Minibinder edits against DnaJ homolog subfamily C member 24

A single histidine sits in a loop at an otherwise helical site on the target, DnaJ homolog subfamily C member 24. Facing it is a helical minibinder of 85 residues. Nothing here has been assayed: structures and outcomes alike are computed.

Target sequence, possibly one domain of the protein: TDMTDESALQKDWYAVLEASPSDSLQELKQKYQKLALLYHPDKQSPDVPPGEVEQCVQRFIEVDQAWKILGNEETKKNYDLQRHAAELKQGWPIDAYVRLEDMTWQDDEQAYLYGCRCGGEYMMSKEEAEENVSVICCDTCSLSIEVKLHSK

Starting binder: SPEEAADRQWRIELLLSWARSAVRRARAYVEAGDADPATIESNRQSFDRIRRELRELAPSMSEDQRREAERLFRAHRRLARRLAQ

The predicted pose of the binder on its target:
Amino acid sequence: TDMTDESALQKDWYAVLEASPSDSLQELKQKYQKLALLYHPDKQSPDVPPGEVEQCVQRFIEVDQAWKILGNEETKKNYDLQRHAAELKQGWPIDAYVRLEDMTWQDDEQAYLYGCRCGGEYMMSKEEAEENVSVICCDTCSLSIEVKLHSK
Amino acid sequence: SPEEAADRQWRIELLLSWARSAVRRARAYVEAGDADPATIESNRQSFDRIRRELRELAPSMSEDQRREAERLFRAHRRLARRLAQ
């Protein structure tokens, strides 16, 4: 299945339900059911053009997808953890700004290494460097560095 | 739990009502012959999503629910073929 893919993580399913991460499961259920009834195609006026009816259908499908994720304790927990991890990754304090040439290439790892002040290491794979990933986390602690990938 | 089972049944019946509506709308598009391609494609995409969800819920569906779903899948497939012409 692809329910845990990047596209599901990129959507704010709480916003789709007009809800808050702090809402209880019962509150989320009530918001889901309200929107599902509002957008159901059988509830639309017969005067609504077919294109607009199908647009409501797509919105309802999105509301139902949000409930599939948020309405089950296990899937909600996984979504919240992934969302929280993405927020931390974006907000990790930068311990140092490092140029790529300051890192050490390790041929057997196919990666650039840089020592962390905690004793662990920062590792940037060849693929990450090619994809312009610029912030990496220590493998041992929660510090991050920003790697400058351009010659500046 | 009984609450989780009730929630699944509510969702199954909701998805079946959606499928019925999508088939009814597809039939109307065939009969009228004037729906634009974007509308037809949106109906097809919506039905494909509904079908996938119902297939995931199949272990929780009754035999009557499964029979209705399969009838709707066949009906929509036939209508979609006619709309593709």

Each round makes one edit to the running best, initially the starting binder, and compares the two.

Round 1. Consider p.Leu14Gln, in the binder's first helix. Does it raise, lower, or preserve binding to the target?

Prediction: Lowers it. Leucine rests against the target's Phe60, whereas glutamine only grazes target Leu37, and the salt bridge from binder Glu56 to target Lys68 also goes. A polar amide is probably a poor substitute for hydrocarbon beside an aromatic ring. Leu14 stays.

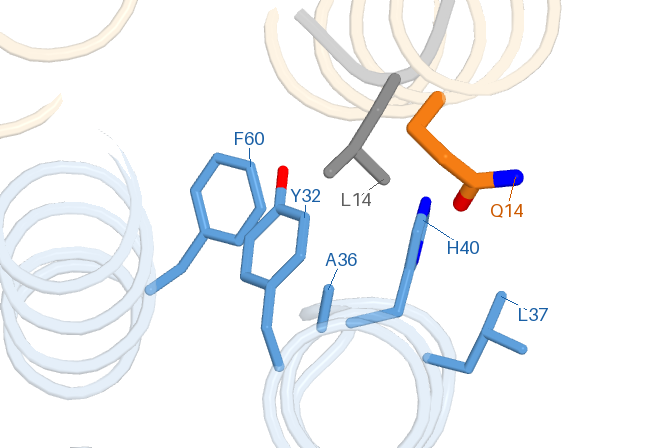
Close-up of p.Leu14Gln, with the old side chain gray, the new one orange, and target residues including Leu37 and Phe60 blue. Here and below, any dashes link polar atoms that lie close in one sampled model; the text counts only contacts that most of the models share.

Round 2. How would you categorise p.Arg25Val, further along that helix: affinity-enhancing, affinity-reducing, or affinity-neutral?

Prediction: Strongly affinity-reducing. Arginine lies along the target's Pro41 and Val53 and pairs with its Glu54. The valine variant cannot be placed on the target with confidence, so any explanation is tentative, but a short, branched side chain may lack the necessary reach.

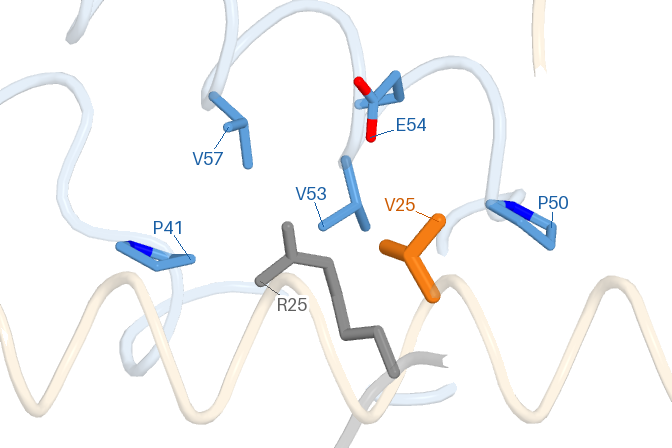
The p.Arg25Val edit beside target Pro41, Val53 and Glu54.

Round 3. Would you expect p.Arg11Thr, in the first helix, to destabilise the binder–target complex?

Prediction: Yes, the complex is likely destabilised. Arginine forms a salt bridge with target Asp64 and leans on target Lys68. Threonine keeps neither contact and merely brushes target Tyr32, apparently too little to compensate.

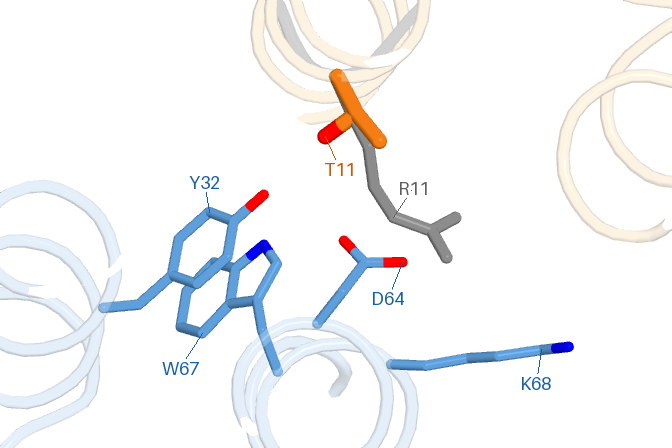
The p.Arg11Thr edit with target Tyr32, Asp64 and Lys68.

Round 4. Does the p.Arg11Met variant bind the target less well than the running best?

Prediction: Yes, less well. Methionine settles against target Tyr32, leaving arginine's partners behind. Binder Arg49 takes over the salt bridge to target Asp64 without rescuing the design, which suggests that what position 11 itself touches matters.

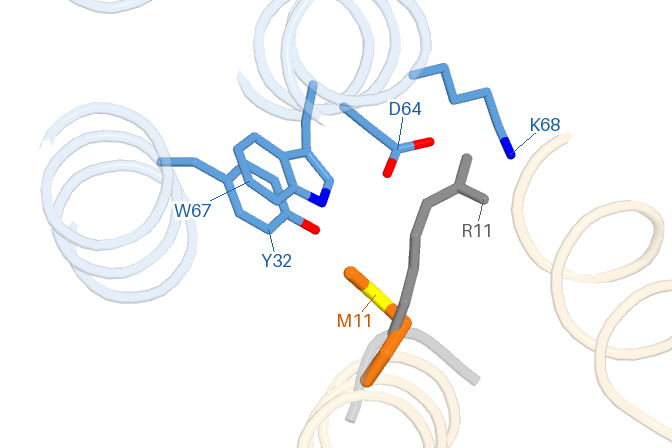
The p.Arg11Met edit near target Tyr32, Asp64 and Trp67.

Round 5. In which direction does affinity move with p.Ser17Ala, midway along the first helix?

Prediction: Downward. Serine hydrogen-bonds to His40, the target's loop histidine. Alanine has no hydroxyl and touches target Pro41 instead, while binder Ser21 loses its hydrogen bond to target Asp42. The loss of these polar links plausibly explains the decline.

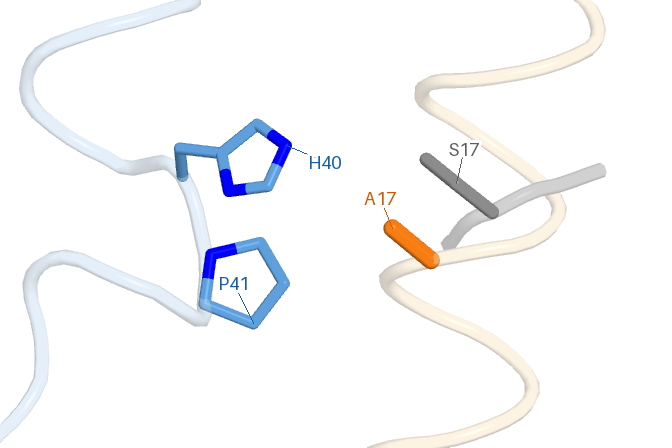
The p.Ser17Ala edit beside target His40 and Pro41.

Round 6. Is the effect of p.Arg11Phe on affinity positive, negative, or null?

Prediction: Roughly null. The salt bridge to target Asp64 disappears, but the new ring lies against that residue and target Phe60. Aromatic packing here seems able to replace the charge pair, where threonine and methionine fall short. The running best keeps Arg11.

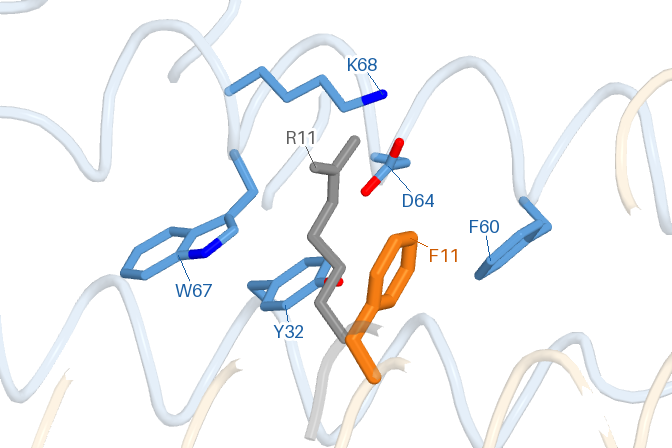
The p.Arg11Phe edit with target Phe60, Asp64 and Lys68.

Round 7. Consider p.Ser17Val. Does it raise, lower, or preserve binding?

Prediction: Lowers it sharply. Valine cannot make serine's hydrogen bond to target His40, and no reliable bound arrangement emerges. Since alanine also lacks the hydroxyl but costs less, valine's branched bulk or weaker preference for helices may add to the penalty.

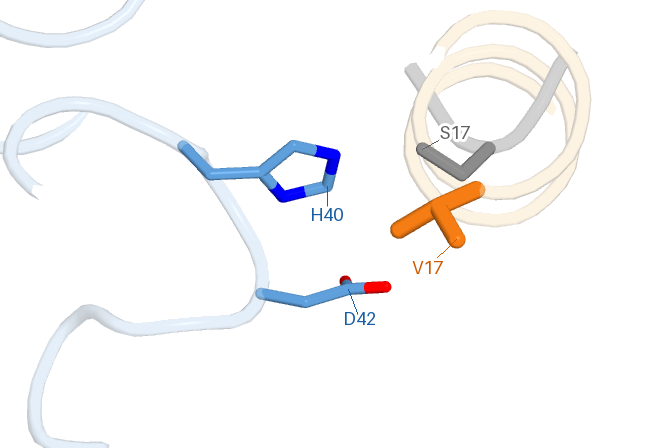
The p.Ser17Val edit near target His40 and Asp42.

Round 8. Is p.Ser46Arg, in the binder's second helix, affinity-enhancing, affinity-reducing, or affinity-neutral?

Prediction: Affinity-reducing, by a wide margin. Both side chains touch target Val57, but the surroundings change. Binder Arg25 lets go of target Pro41 and Glu54, and binder Tyr29 leaves target Pro50. Although new hydrogen bonds form elsewhere, the large arginine probably crowds its neighbours out of position.

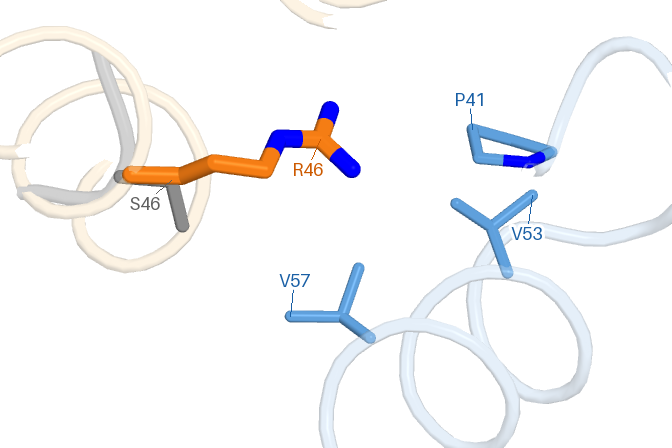
The p.Ser46Arg edit with target Pro41, Val53 and Val57, the old binder laid onto the new pose.

Round 9. Would you expect p.Arg24Tyr, in the first helix, to destabilise the complex?

Prediction: Yes, it is likely much destabilised. Arginine makes a salt bridge with target Asp42, while the tyrosine variant has no trustworthy placement to inspect. A bulky neutral ring may suit this acidic spot poorly, but the contacts cannot establish that.

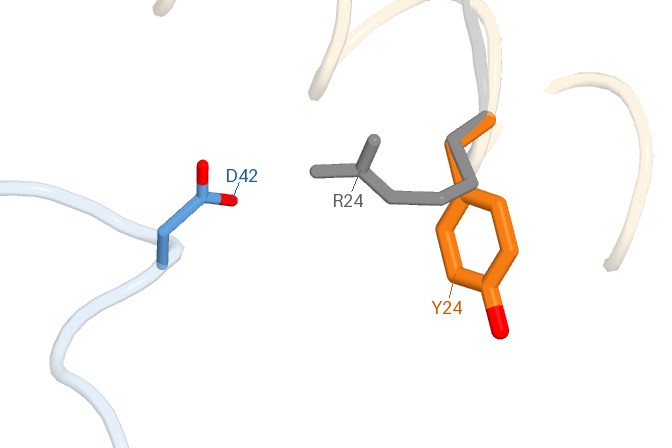
The p.Arg24Tyr edit beside target Asp42, the variant laid onto the earlier design's pose.

Round 10. Does the p.Arg49Tyr variant, altered in the second helix, bind less well than the running best?

Prediction: No, it binds better. Arginine touches only target Ile61. Tyrosine keeps that contact, rests against target Asp64 and hydrogen-bonds to it, so a ring tipped with a hydroxyl seems to suit this mixed nonpolar and acidic patch. The first helix adjusts too: binder Leu14 gains contacts with target His40, while binder Ser17 loses its bond there. Tyr49 is carried forward.

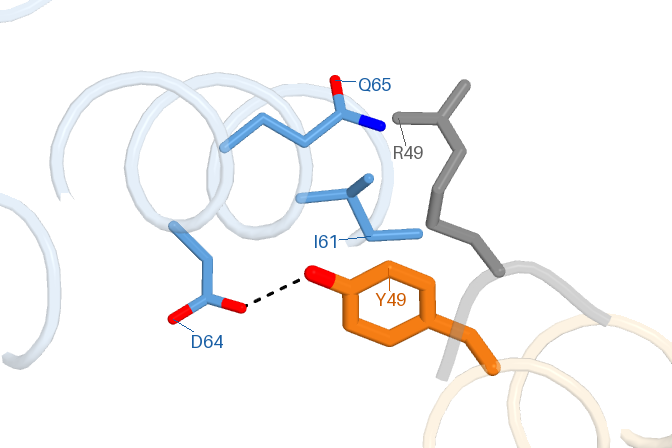
The p.Arg49Tyr edit with target Ile61, Asp64 and Gln65.

Round 11. Which way does affinity move with p.Glu4Asp, near the start of the first helix?

Prediction: Nowhere much; it stays put. Neither residue has a lasting contact with the target, and the edit shortens the side chain while preserving its charge. Glu4 remains.

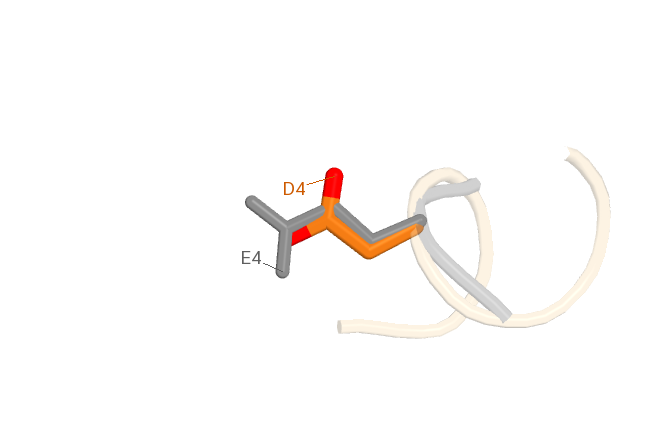
The p.Glu4Asp edit, with no target residue close enough to draw.

Round 12. Is the effect of p.Arg24Lys on affinity positive, negative, or null?

Prediction: Essentially null. Lysine gives up arginine's salt bridge to target Asp42 and finds no steady partner. That bridge therefore looks dispensable, and tyrosine's penalty more likely reflects its shape or lack of positive charge. Arg24 is retained.

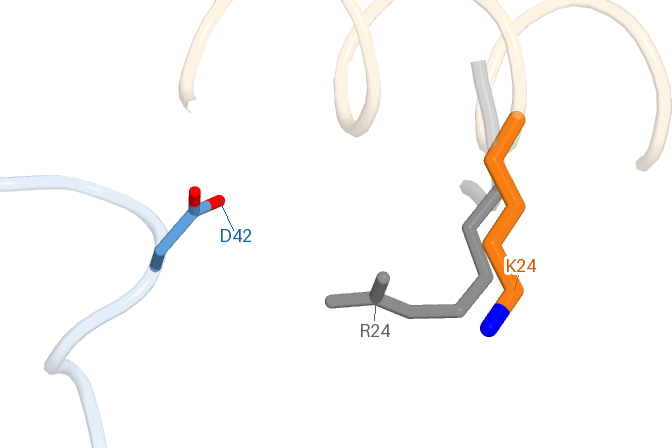
The p.Arg24Lys edit near target Asp42.

Round 13. Consider p.Thr39Phe, in the second helix. Does it raise, lower, or preserve binding?

Prediction: Preserves it. Threonine has no persistent target contact in the running best, and phenylalanine only skims target Pro50. The larger side chain apparently finds little surface to cover, and Thr39 stays.

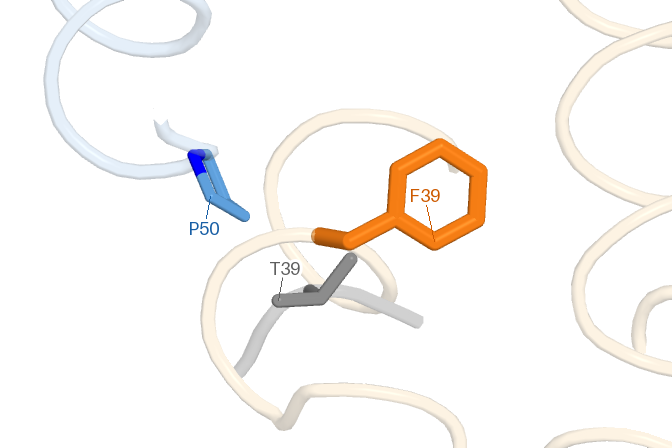
The p.Thr39Phe edit beside target Pro50.

Round 14. How would you categorise p.Leu57Met, later in the second helix: affinity-enhancing, affinity-reducing, or affinity-neutral?

Prediction: Affinity-enhancing. Neither side chain steadily touches the target, so direct contacts do not explain the gain. Elsewhere, binder Ser17 regains its bond to target His40 and binder Arg25 engages target Pro41 and Glu54, while binder Leu14 leaves the histidine. Flexible methionine may alter how the helices settle together. Met57 joins the running best.

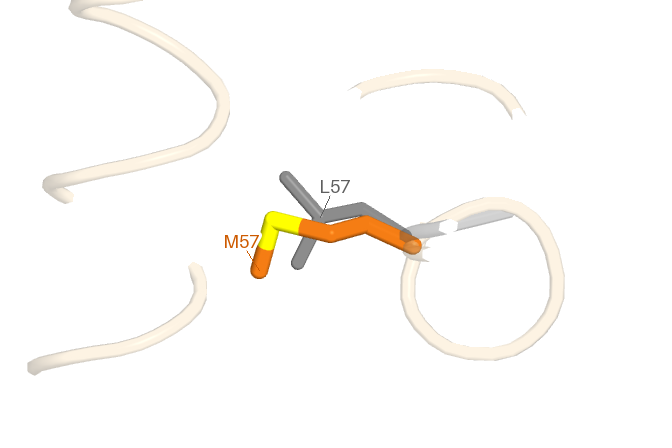
The p.Leu57Met edit, with no target residue near enough to show.

Round 15. Would you expect p.Ser42Ala, in the second helix, to destabilise the complex?

Prediction: No, stability likely stays about the same. Alanine sits against target Glu54 just as serine does, suggesting that the hydroxyl contributes little here. The edit is not kept.

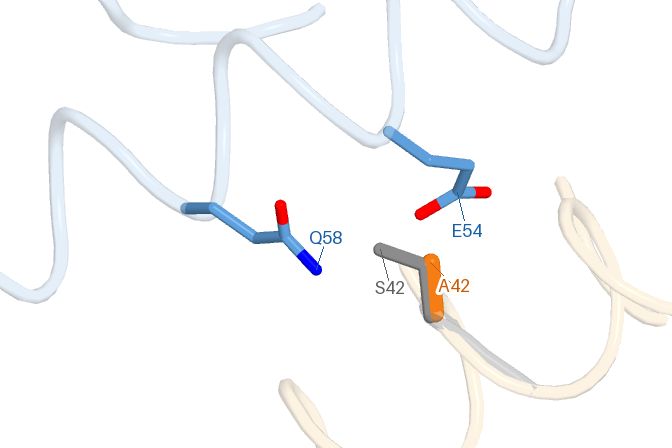
The p.Ser42Ala edit with target Glu54 and Gln58.

Round 16. Does the p.Tyr49Leu variant bind less well than the running best?

Prediction: Yes, less well. Tyrosine now spans the target's Ile61, Asp64 and Gln65 and hydrogen-bonds to the aspartate. Leucine, like the original arginine, touches only the isoleucine. Hydrophobicity alone seems insufficient, and Tyr49 stays.

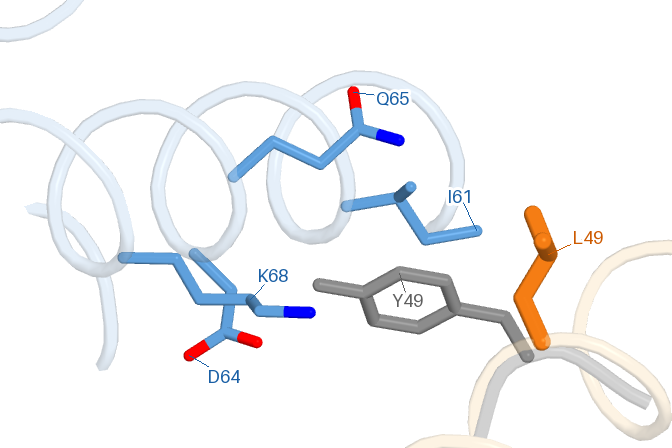
The p.Tyr49Leu edit beside target Ile61, Asp64 and Gln65.

Round 17. In which direction does affinity move with p.Asn43Ser, in the second helix?

Prediction: It stays about where it is. Asparagine nestles against target Glu54 and hydrogen-bonds to it, whereas serine hardly reaches it. The bond may be redundant, since binder Arg25 and Tyr29 also serve that glutamate. Asn43 remains.

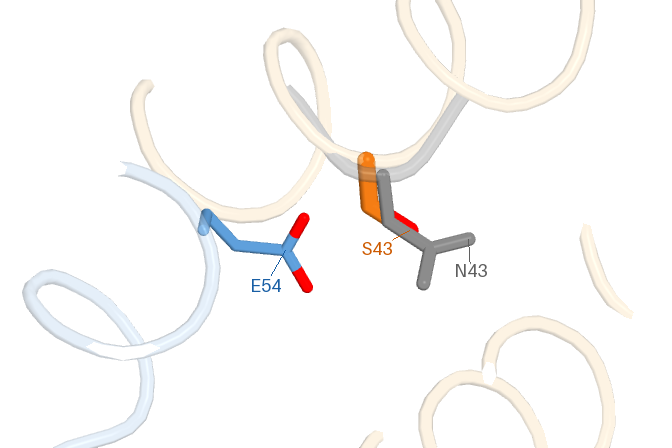
The p.Asn43Ser edit near target Glu54.

Round 18. Is the effect of p.Trp18Tyr, in the middle of the first helix, on affinity positive, negative, or null?

Prediction: Positive. Tyrosine preserves tryptophan's packing against the target's His40, Pro41, Val57 and Phe60, and adds hydrogen bonds to the backbone of its Ala36 and His40. Those bonds probably outweigh the contacts lost elsewhere, including that of binder Ser46 with target Val57. Tyr18 is carried forward.

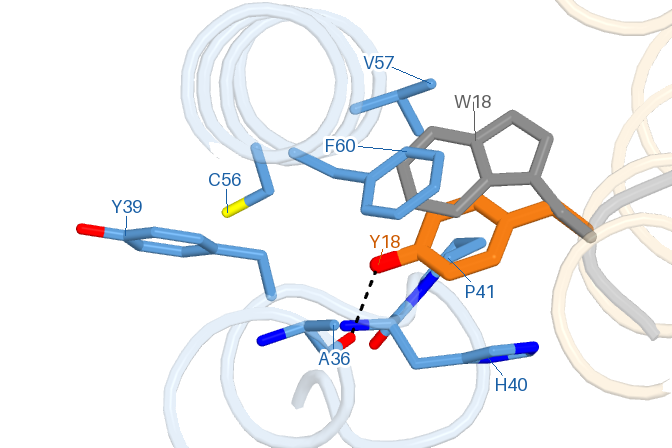
The p.Trp18Tyr edit among target Ala36, His40, Pro41, Val57 and Phe60.

Round 19. Consider p.Arg25Trp. Does it raise, lower, or preserve binding?

Prediction: Preserves it. Arginine's contact with target Pro41 and salt bridge to target Glu54 give way to packing against target Pro50 and Val53. Taken with valine's result, this suggests that reach matters more here than charge. Arg25 stays.

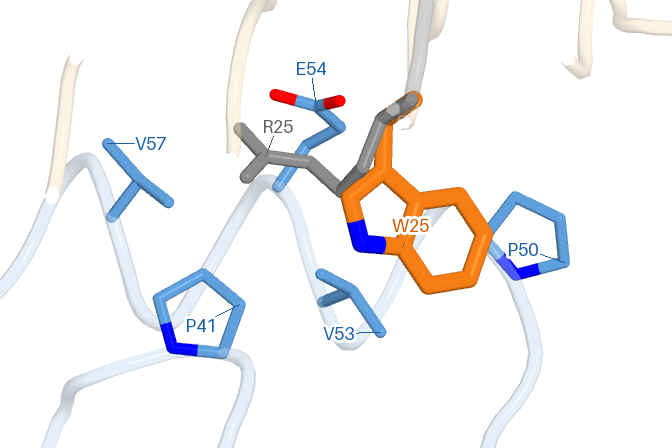
The p.Arg25Trp edit with target Pro41, Pro50, Val53 and Glu54.

The best design overall is p.Trp18Tyr+p.Arg49Tyr+p.Leu57Met. It is predicted to bind far better than the starting binder, and its interface is modelled with confidence.

Final binder: SPEEAADRQWRIELLLSYARSAVRRARAYVEAGDADPATIESNRQSFDYIRRELREMAPSMSEDQRREAERLFRAHRRLARRLAQ

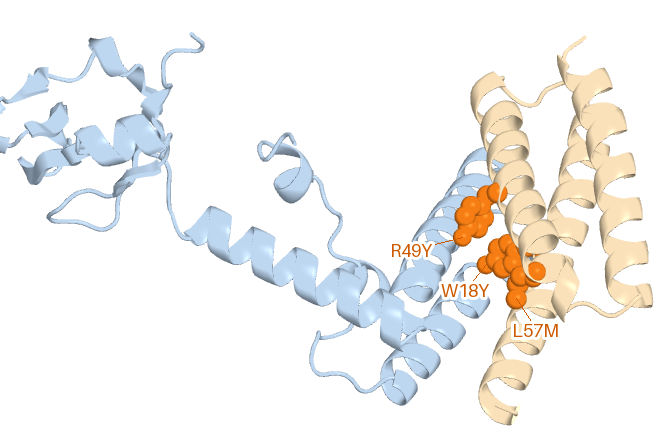
The whole final complex, with the target pale blue, the binder pale orange, and side chains that differ from the start as orange spheres.

What does this target want from a binder?

The predictions favor aromatic rings that both pack and hydrogen-bond: tyrosine at binder position 18, beside the target's His40 loop, and at position 49, across the target's Ile61, Asp64 and Gln65. Around these they favor nonpolar leucine at 14 against target Phe60, small polar serine at 17, and methionine at 57, whose benefit appears indirect.

Binder position 11 accepts arginine or phenylalanine, and 25 accepts arginine or tryptophan, so broad packing can apparently replace a salt bridge at either. Position 24 does well with arginine or lysine, while 4, 39, 42 and 43 tolerate the edits tried.

The predictions argue against glutamine at 14, threonine or methionine at 11, alanine at 17 and leucine at 49. They argue most strongly against valine at 17 or 25, tyrosine at 24, and arginine in place of the small serine at 46.